# Shaping a minibinder for ribonuclease P protein component 1

The target is ribonuclease P protein component 1 from an unclassified Candidatus Heimdallarchaeota organism, possibly a single domain: MSRENSTKRKSRVWRILSSSLVGLEIEVIQSSSEDLVGVKGVIEEETSNLLGVLTKKKILWIPKLNQVFKIKITDGTTILVEGYLIKGTPETRVRKKIPNW

The starting design is an 80-residue minibinder: QLKYMTLEKFIEMFKNSDDPFIIITTQGVLFIERQPDGTVIIEYKGKTYKFDFNEKAKKRDIDKPARVILMALALIIKEQ

Backbone model:
Amino acid sequence: MSRENSTKRKSRVWRILSSSLVGLEIEVIQSSSEDLVGVKGVIEEETSNLLGVLTKKKILWIPKLNQVFKIKITDGTTILVEGYLIKGTPETRVRKKIPNW
Amino acid sequence: QLKYMTLEKFIEMFKNSDDPFIIITTQGVLFIERQPDGTVIIEYKGKTYKFDFNEKAKKRDIDKPARVILMALALIIKEQ
């Protein structure tokens, strides 16, 4: 795999994470709260600090902080991201992000 | 106390997918991808690590990419 391909994938991932997260499938893979690990579903709503995740039974409101999330995107890339880095709204994240990850 | 992903769980997740992984932390970004020839490329902080990882490899050879991946996971948990 060339360095050019990794750069293109990073740029695409940045655009996804800087946009609204509603519609993405997400899973909690690491958490300070044991009962949150394994929570999985589609993000239905997002606030600055919370994700409303539609599970099989109901919407669960998951804090962004103190989690590591798994997101599978359409190009096949698996993203593991600290919830701190997706804190805020899309508008706030776009203004804060530095393009040179 | 934080519950952390184990190395075994990460290896299982990585082995079940041919897709690249991007691990995004406050300390840096780790890129991991399996090549068609079975080697694994890991890029972190401008350095590239290459490991021969295939189904014929002995069990101990499988652990080499895991050590670099464990370092990256420690970055996720260290800055809590």

The site centres on a target strand running through Thr78, Leu80 and Glu82, which pairs with the binder's first strand through backbone hydrogen bonds. Beside it lie the target's terminal Trp101 and a target helix bearing Ser6, Arg9 and Val13.

All structures and effects on binding here are computed predictions, not measurements. Each mutant is made from, and compared with, the working design, meaning the best one so far.

## The paired strand and its surroundings

Problem: Ile22Asn is claimed to improve predicted binding. Agree or disagree?

Solution: Disagree; it is predicted to bind far worse. Binder Ile22, in the first strand, rests against target Arg9, Val13 and Thr77 while its backbone pairs with Thr78 and Leu80. With asparagine, the binder cannot be placed reliably. A polar group probably suits neither this packed spot nor the strand.

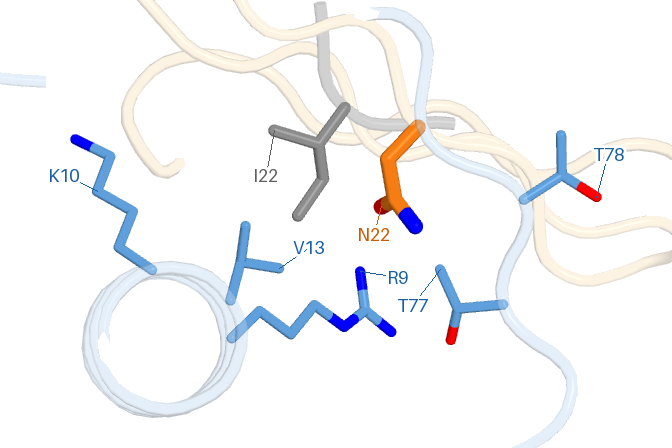
Ile22Asn is shown near target Arg9, Val13, Thr77 and Thr78, with the old side chain gray, the new one orange and target residues blue. Dashes in these pictures mark polar contacts in a single prediction; a bond that most other predictions lack is treated as absent in the text.

Problem: Might the Gln1Tyr mutant be expected to bind more poorly?

Solution: No; binding should be similar. Neither residue keeps a steady hold on the target from the binder's N-terminal tip, and glutamine stays.

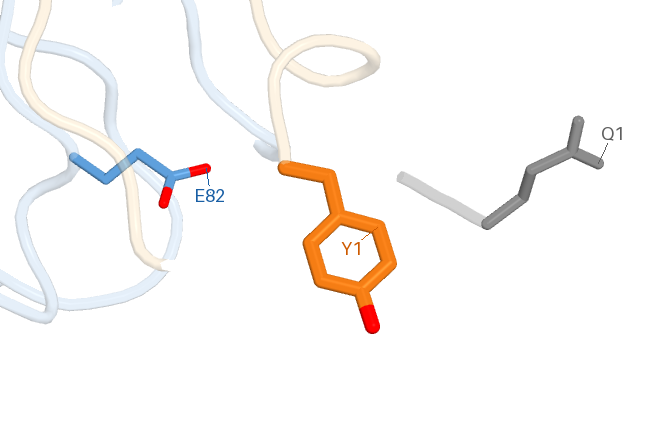
Gln1Tyr is shown near target Glu82, with the old binder overlaid on the new pose.

Problem: Judge the mutant combining Ile24Val, Val29Pro and Thr48Phe: does predicted binding drop?

Solution: No, it climbs, and this becomes the working design. The pose shifts. In the binder's first strand, Val24 keeps target Val81, Trp101 and the backbone bond to Leu80, gains Leu17, and gives up Leu85 and the bond to Glu82. In the second strand, Pro29 adds target Lys10 and Val13 to the existing Trp101 contact. In the fourth, Phe48 reaches target Met1, where threonine had no steady partner.

Binder Thr25 also gains a hydrogen bond to target Trp101. Better nonpolar packing may explain the improvement, but no single substitution can take the credit.

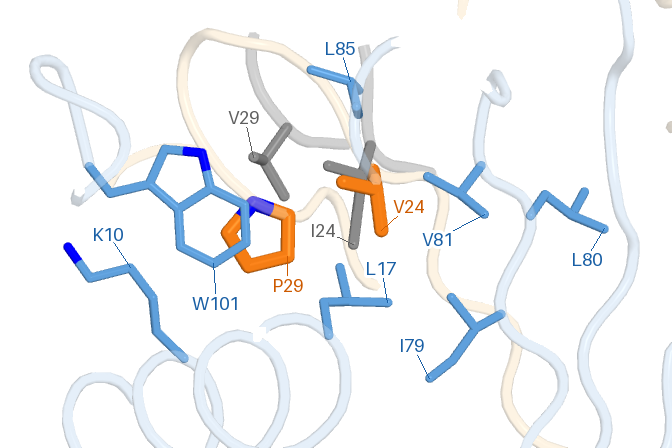
Ile24Val and Val29Pro are shown among target Lys10, Leu17, Val81, Leu85 and Trp101.

Problem: After Phe10Tyr, does predicted binding go down?

Solution: No, it goes up, and Tyr10 is carried forward. From the binder's first helix, either ring lies against target Leu80. Elsewhere, binder Leu2, Met5 and Asp18 pick up target Val68, Ile29 and Gly76 respectively, while binder Phe21 loses Leu80. The hydroxyl has no evident target partner, so the benefit may be indirect.

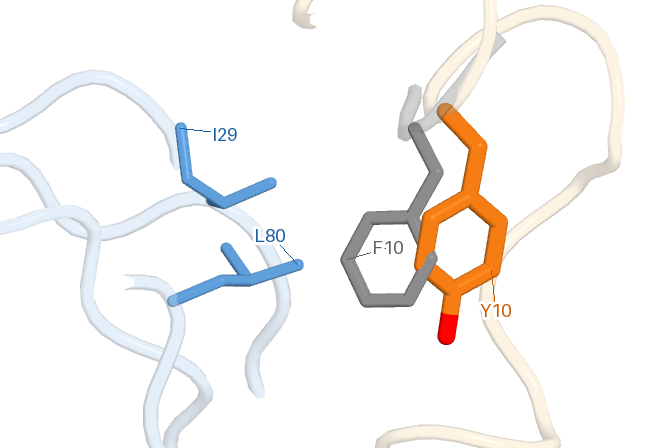
Phe10Tyr is shown beside target Ile29 and Leu80.

Problem: Would Phe21Tyr be expected to help or hurt the interaction?

Solution: Hurt. This first-strand ring keeps target Thr78 and regains Leu80, and binder Asp19 forms a salt bridge with target Lys72. However, binder Leu2 loses target Val68 and Glu82, and binder Asp18 loses target Gly76. These mixed changes do not clearly explain the decline.

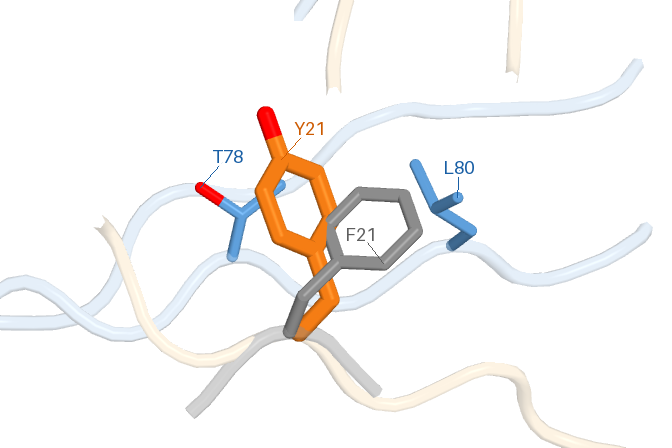
Phe21Tyr is shown beside target Thr78 and Leu80.

## The face of the binder's sheet

Problem: Is the Phe48Ile mutant predicted to bind worse than the working design?

Solution: Yes, far worse. Binder Phe48 now lies against target Ser2, whereas isoleucine meets Met1. Binder Met5 also loses target Gln30. A broad ring may suit the target's N-terminus better, though the contacts hardly account for so large a loss.

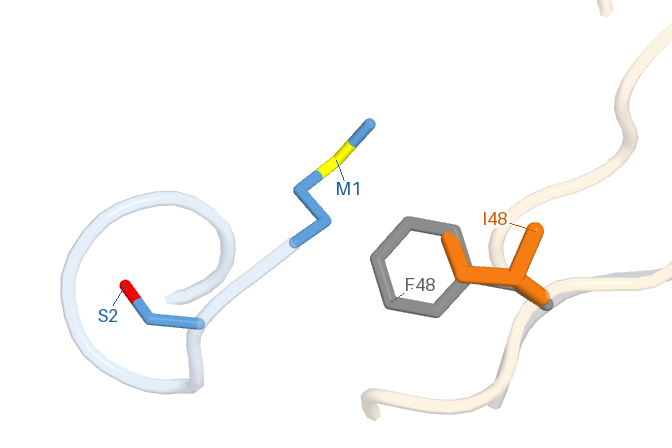
Phe48Ile is shown beside target Met1 and Ser2.

Problem: Pro29Asn is claimed to give a better predicted binder. Agree or disagree?

Solution: Disagree; predicted binding is far worse. Asparagine makes backbone hydrogen bonds with target Lys10 and Asn100 and still touches Trp101, but proline's contact with target Val13 disappears and the pose shifts. The new polar bonds apparently cannot replace a compact nonpolar fit.

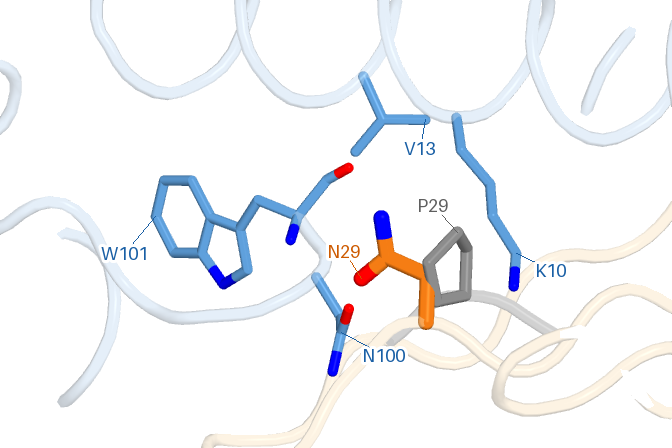
Pro29Asn is shown among target Lys10, Val13, Asn100 and Trp101.

Problem: Might the Val24Ser mutant be expected to bind more poorly?

Solution: Yes, much poorer binding is expected. Binder Val24 nestles among target Leu17, Val81 and Trp101 and pairs with Leu80. The serine mutant adopts a different pose, meeting target Glu82 and Leu85 instead. Serine is probably too small and polar for that hydrophobic cluster.

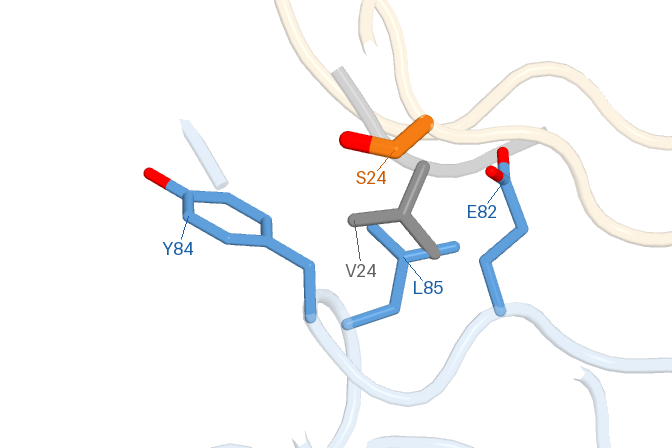
Val24Ser is shown near target Glu82, Tyr84 and Leu85, with the old binder overlaid on the new pose.

## The helices on either side of the sheet

Problem: Judge the Met13Val mutant: does predicted binding drop?

Solution: No, it climbs, and the substitution joins the working design. In the binder's first helix, methionine touches target Ile29 and Leu80, while valine keeps only Ile29. Binder Tyr4 gains a backbone hydrogen bond to target Gln30, and binder Ser17 and Phe21 meet target Thr78 and Leu80, although contacts with target Val68 and Tyr84 are lost. The shorter side chain may let its neighbours settle closer.

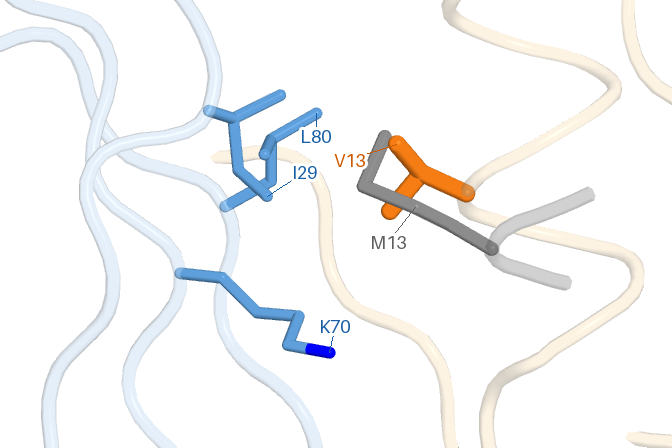
Met13Val is shown near target Ile29, Lys70 and Leu80.

Problem: After Ile22Leu, does predicted binding go down?

Solution: Yes, it goes down. Leucine preserves the backbone pairing and the contacts with target Thr77 and Ile79. It also reaches the target's helical Val13, which binder Pro29 loses. Leucine lacks isoleucine's beta branch, so it may support the strand less well.

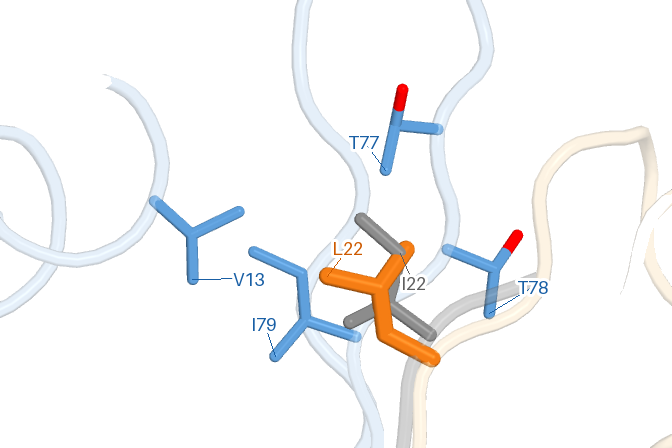
Ile22Leu is shown among target Val13, Thr77, Thr78 and Ile79.

Problem: Would Glu43Pro help or hurt the modelled interaction?

Solution: Hurt, and badly. Glu43, in the binder's third strand, hydrogen-bonds to target Ser6 and forms a salt bridge with Arg9. Proline loses both and touches target Met1 instead. Lacking a backbone NH, it may also disturb the sheet here.

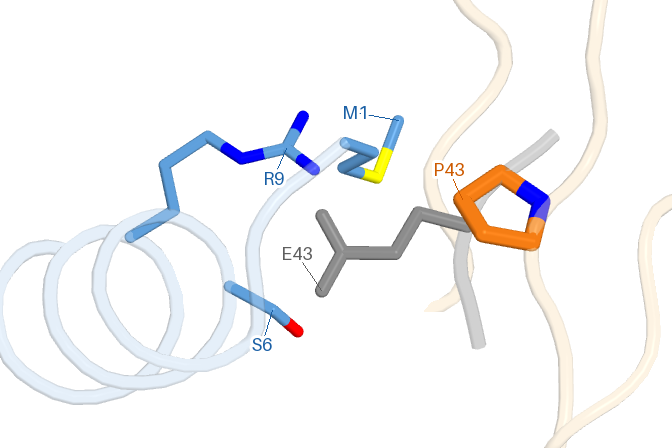
Glu43Pro is shown near target Met1, Ser6 and Arg9.

## The turn by the target's tail and the adjoining strand

Problem: Is the Gln27Arg mutant predicted to bind worse than the working design?

Solution: No, it is about equivalent. Gln27, in a binder loop, leans on target Asn100, while arginine only grazes Pro99, Asn100 and Trp101. The added charge seems to find no partner, and glutamine stays.

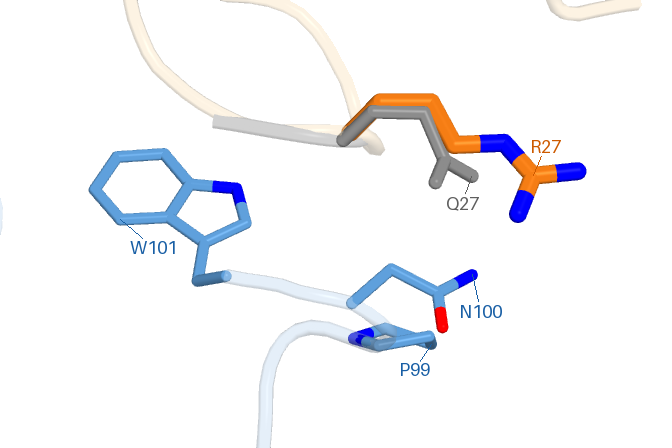
Gln27Arg is shown beside target Pro99, Asn100 and Trp101.

Problem: Thr26Ser is claimed to strengthen predicted binding. Agree or disagree?

Solution: Disagree; it is about equal. Thr26, in the same loop, merely brushes target Tyr84, Leu85 and the tail. Serine adds a backbone hydrogen bond to target Trp101 without evident benefit and is not kept.

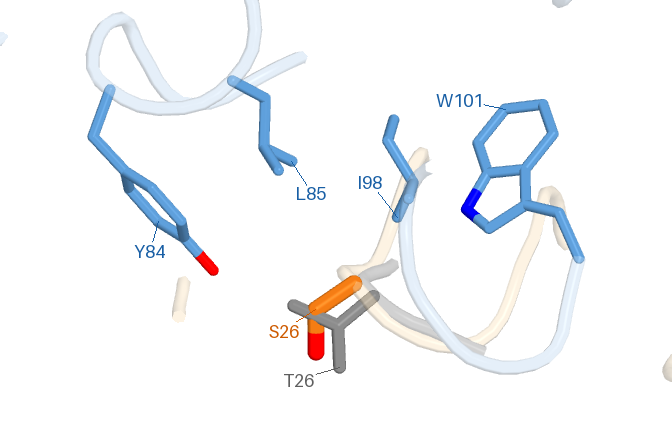
Thr26Ser is shown among target Tyr84, Leu85, Ile98 and Trp101.

Problem: Might the Ile22Val mutant be expected to bind more poorly?

Solution: No; binding should be similar. Valine loses target Thr77 but keeps Ile79 and the backbone bonds to Thr78 and Leu80. Set beside asparagine and leucine, it suggests that this strand position prefers a nonpolar, beta-branched residue. Isoleucine stays.

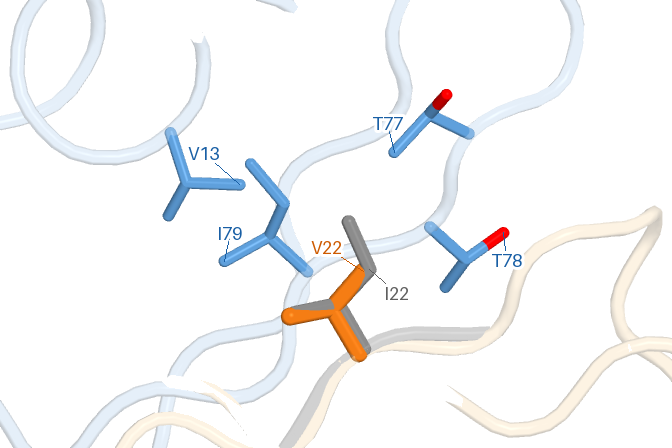
Ile22Val is shown among target Val13, Thr77, Thr78 and Ile79.

## The rim around the binder's first helix

Problem: Judge the Asn16Lys mutant: does predicted binding drop?

Solution: No, it holds steady. Neither side chain makes lasting contact with the target from this helix position, and asparagine stays.

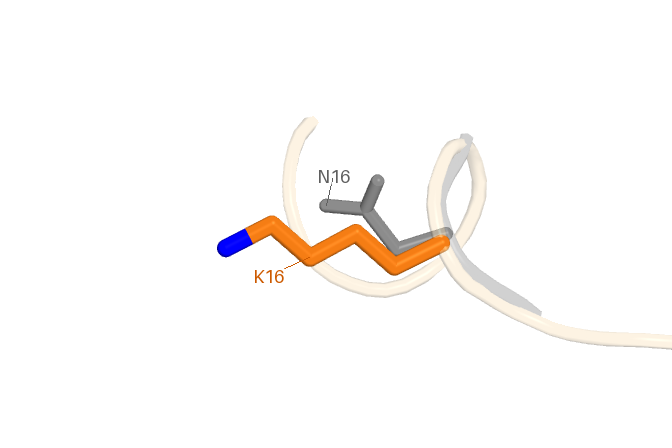
Asn16Lys is shown with no target residue close enough to draw.

Problem: After Asp18Leu, is binding expected to go down?

Solution: Yes, it is expected to fall. Both residues touch target Gly76 from a binder loop, so the contacts leave the loss unexplained. Aspartate may better suit the loop's shape or its exposure to water.

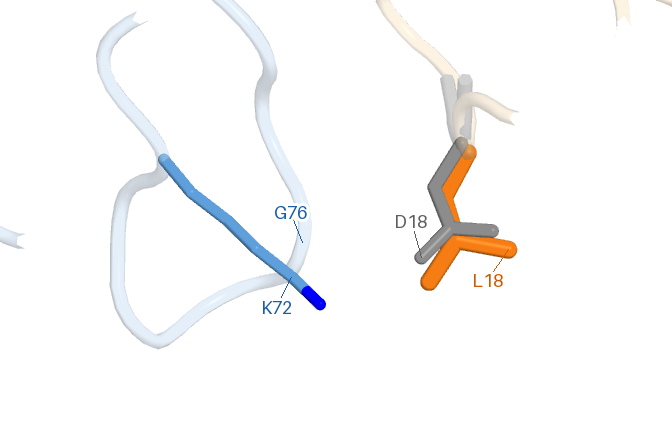
Asp18Leu is shown near target Lys72 and Gly76.

Problem: Would Met5Phe help or hurt predicted binding?

Solution: Hurt. Met5, in the binder's N-terminal loop, fits among target Ile29, Gln30, Val68 and Leu80, and phenylalanine holds none of them. A new hydrogen bond from binder Thr6 to target Gln30 does not compensate. The rigid ring probably cannot fit where flexible methionine does.

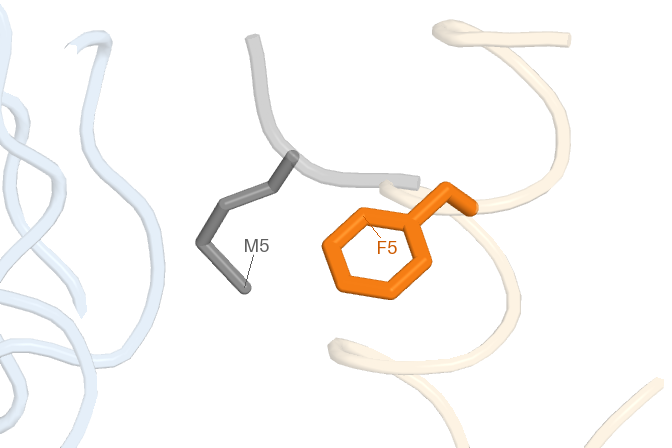
Met5Phe is shown with the old binder overlaid on the new pose and no target residue close enough to draw.

Problem: Is the Gln1Ser mutant predicted to bind worse than the working design?

Solution: No, it is about equivalent. Binder Gln1 now rests on target Tyr84, whereas serine only skims Glu82. As with tyrosine, the tip seems to matter little, and glutamine stays.

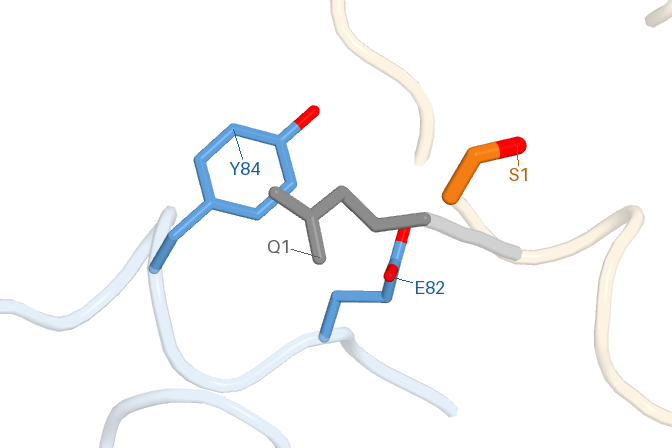
Gln1Ser is shown near target Glu82 and Tyr84.

## The whole interface

The best design carries Phe10Tyr, Met13Val, Ile24Val, Val29Pro and Thr48Phe. Its interface is modelled with confidence, and it is predicted to bind far better than the starting design.

Its sequence is: QLKYMTLEKYIEVFKNSDDPFIIVTTQGPLFIERQPDGTVIIEYKGKFYKFDFNEKAKKRDIDKPARVILMALALIIKEQ

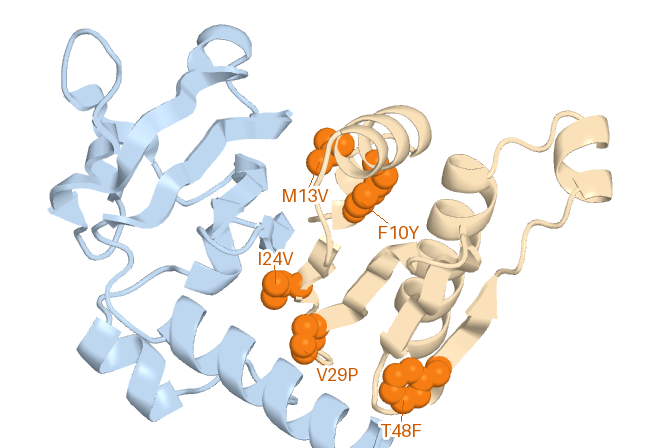
The final complex is shown with the target pale blue, the binder pale orange and the side chains that differ from the start as orange spheres.

The predictions favor a binder strand paired with target Thr78 and Leu80, with beta-branched isoleucine or valine at binder position 22. They favor compact nonpolar residues nearby: binder Val24 against target Leu17, Val81 and Trp101, and binder Pro29 against target Lys10, Val13 and Trp101. Binder Glu43 supplies an acidic partner for target Ser6 and Arg9, and phenylalanine is preferred to isoleucine at binder position 48.

Around target Ile29 and Leu80, the favored binder residues are flexible Met5, aromatic Tyr10 and Phe21, and small Val13. Binder positions 1, 16, 26 and 27 tolerate the substitutions tried.

In the binder, the predictions argue against small polar residues at 22, 24 and 29, leucine at 18 or 22, proline at 43, tyrosine at 21 and phenylalanine at 5. Extra hydrogen bonds alone do not reliably improve predicted binding, especially when nonpolar packing is lost along the way.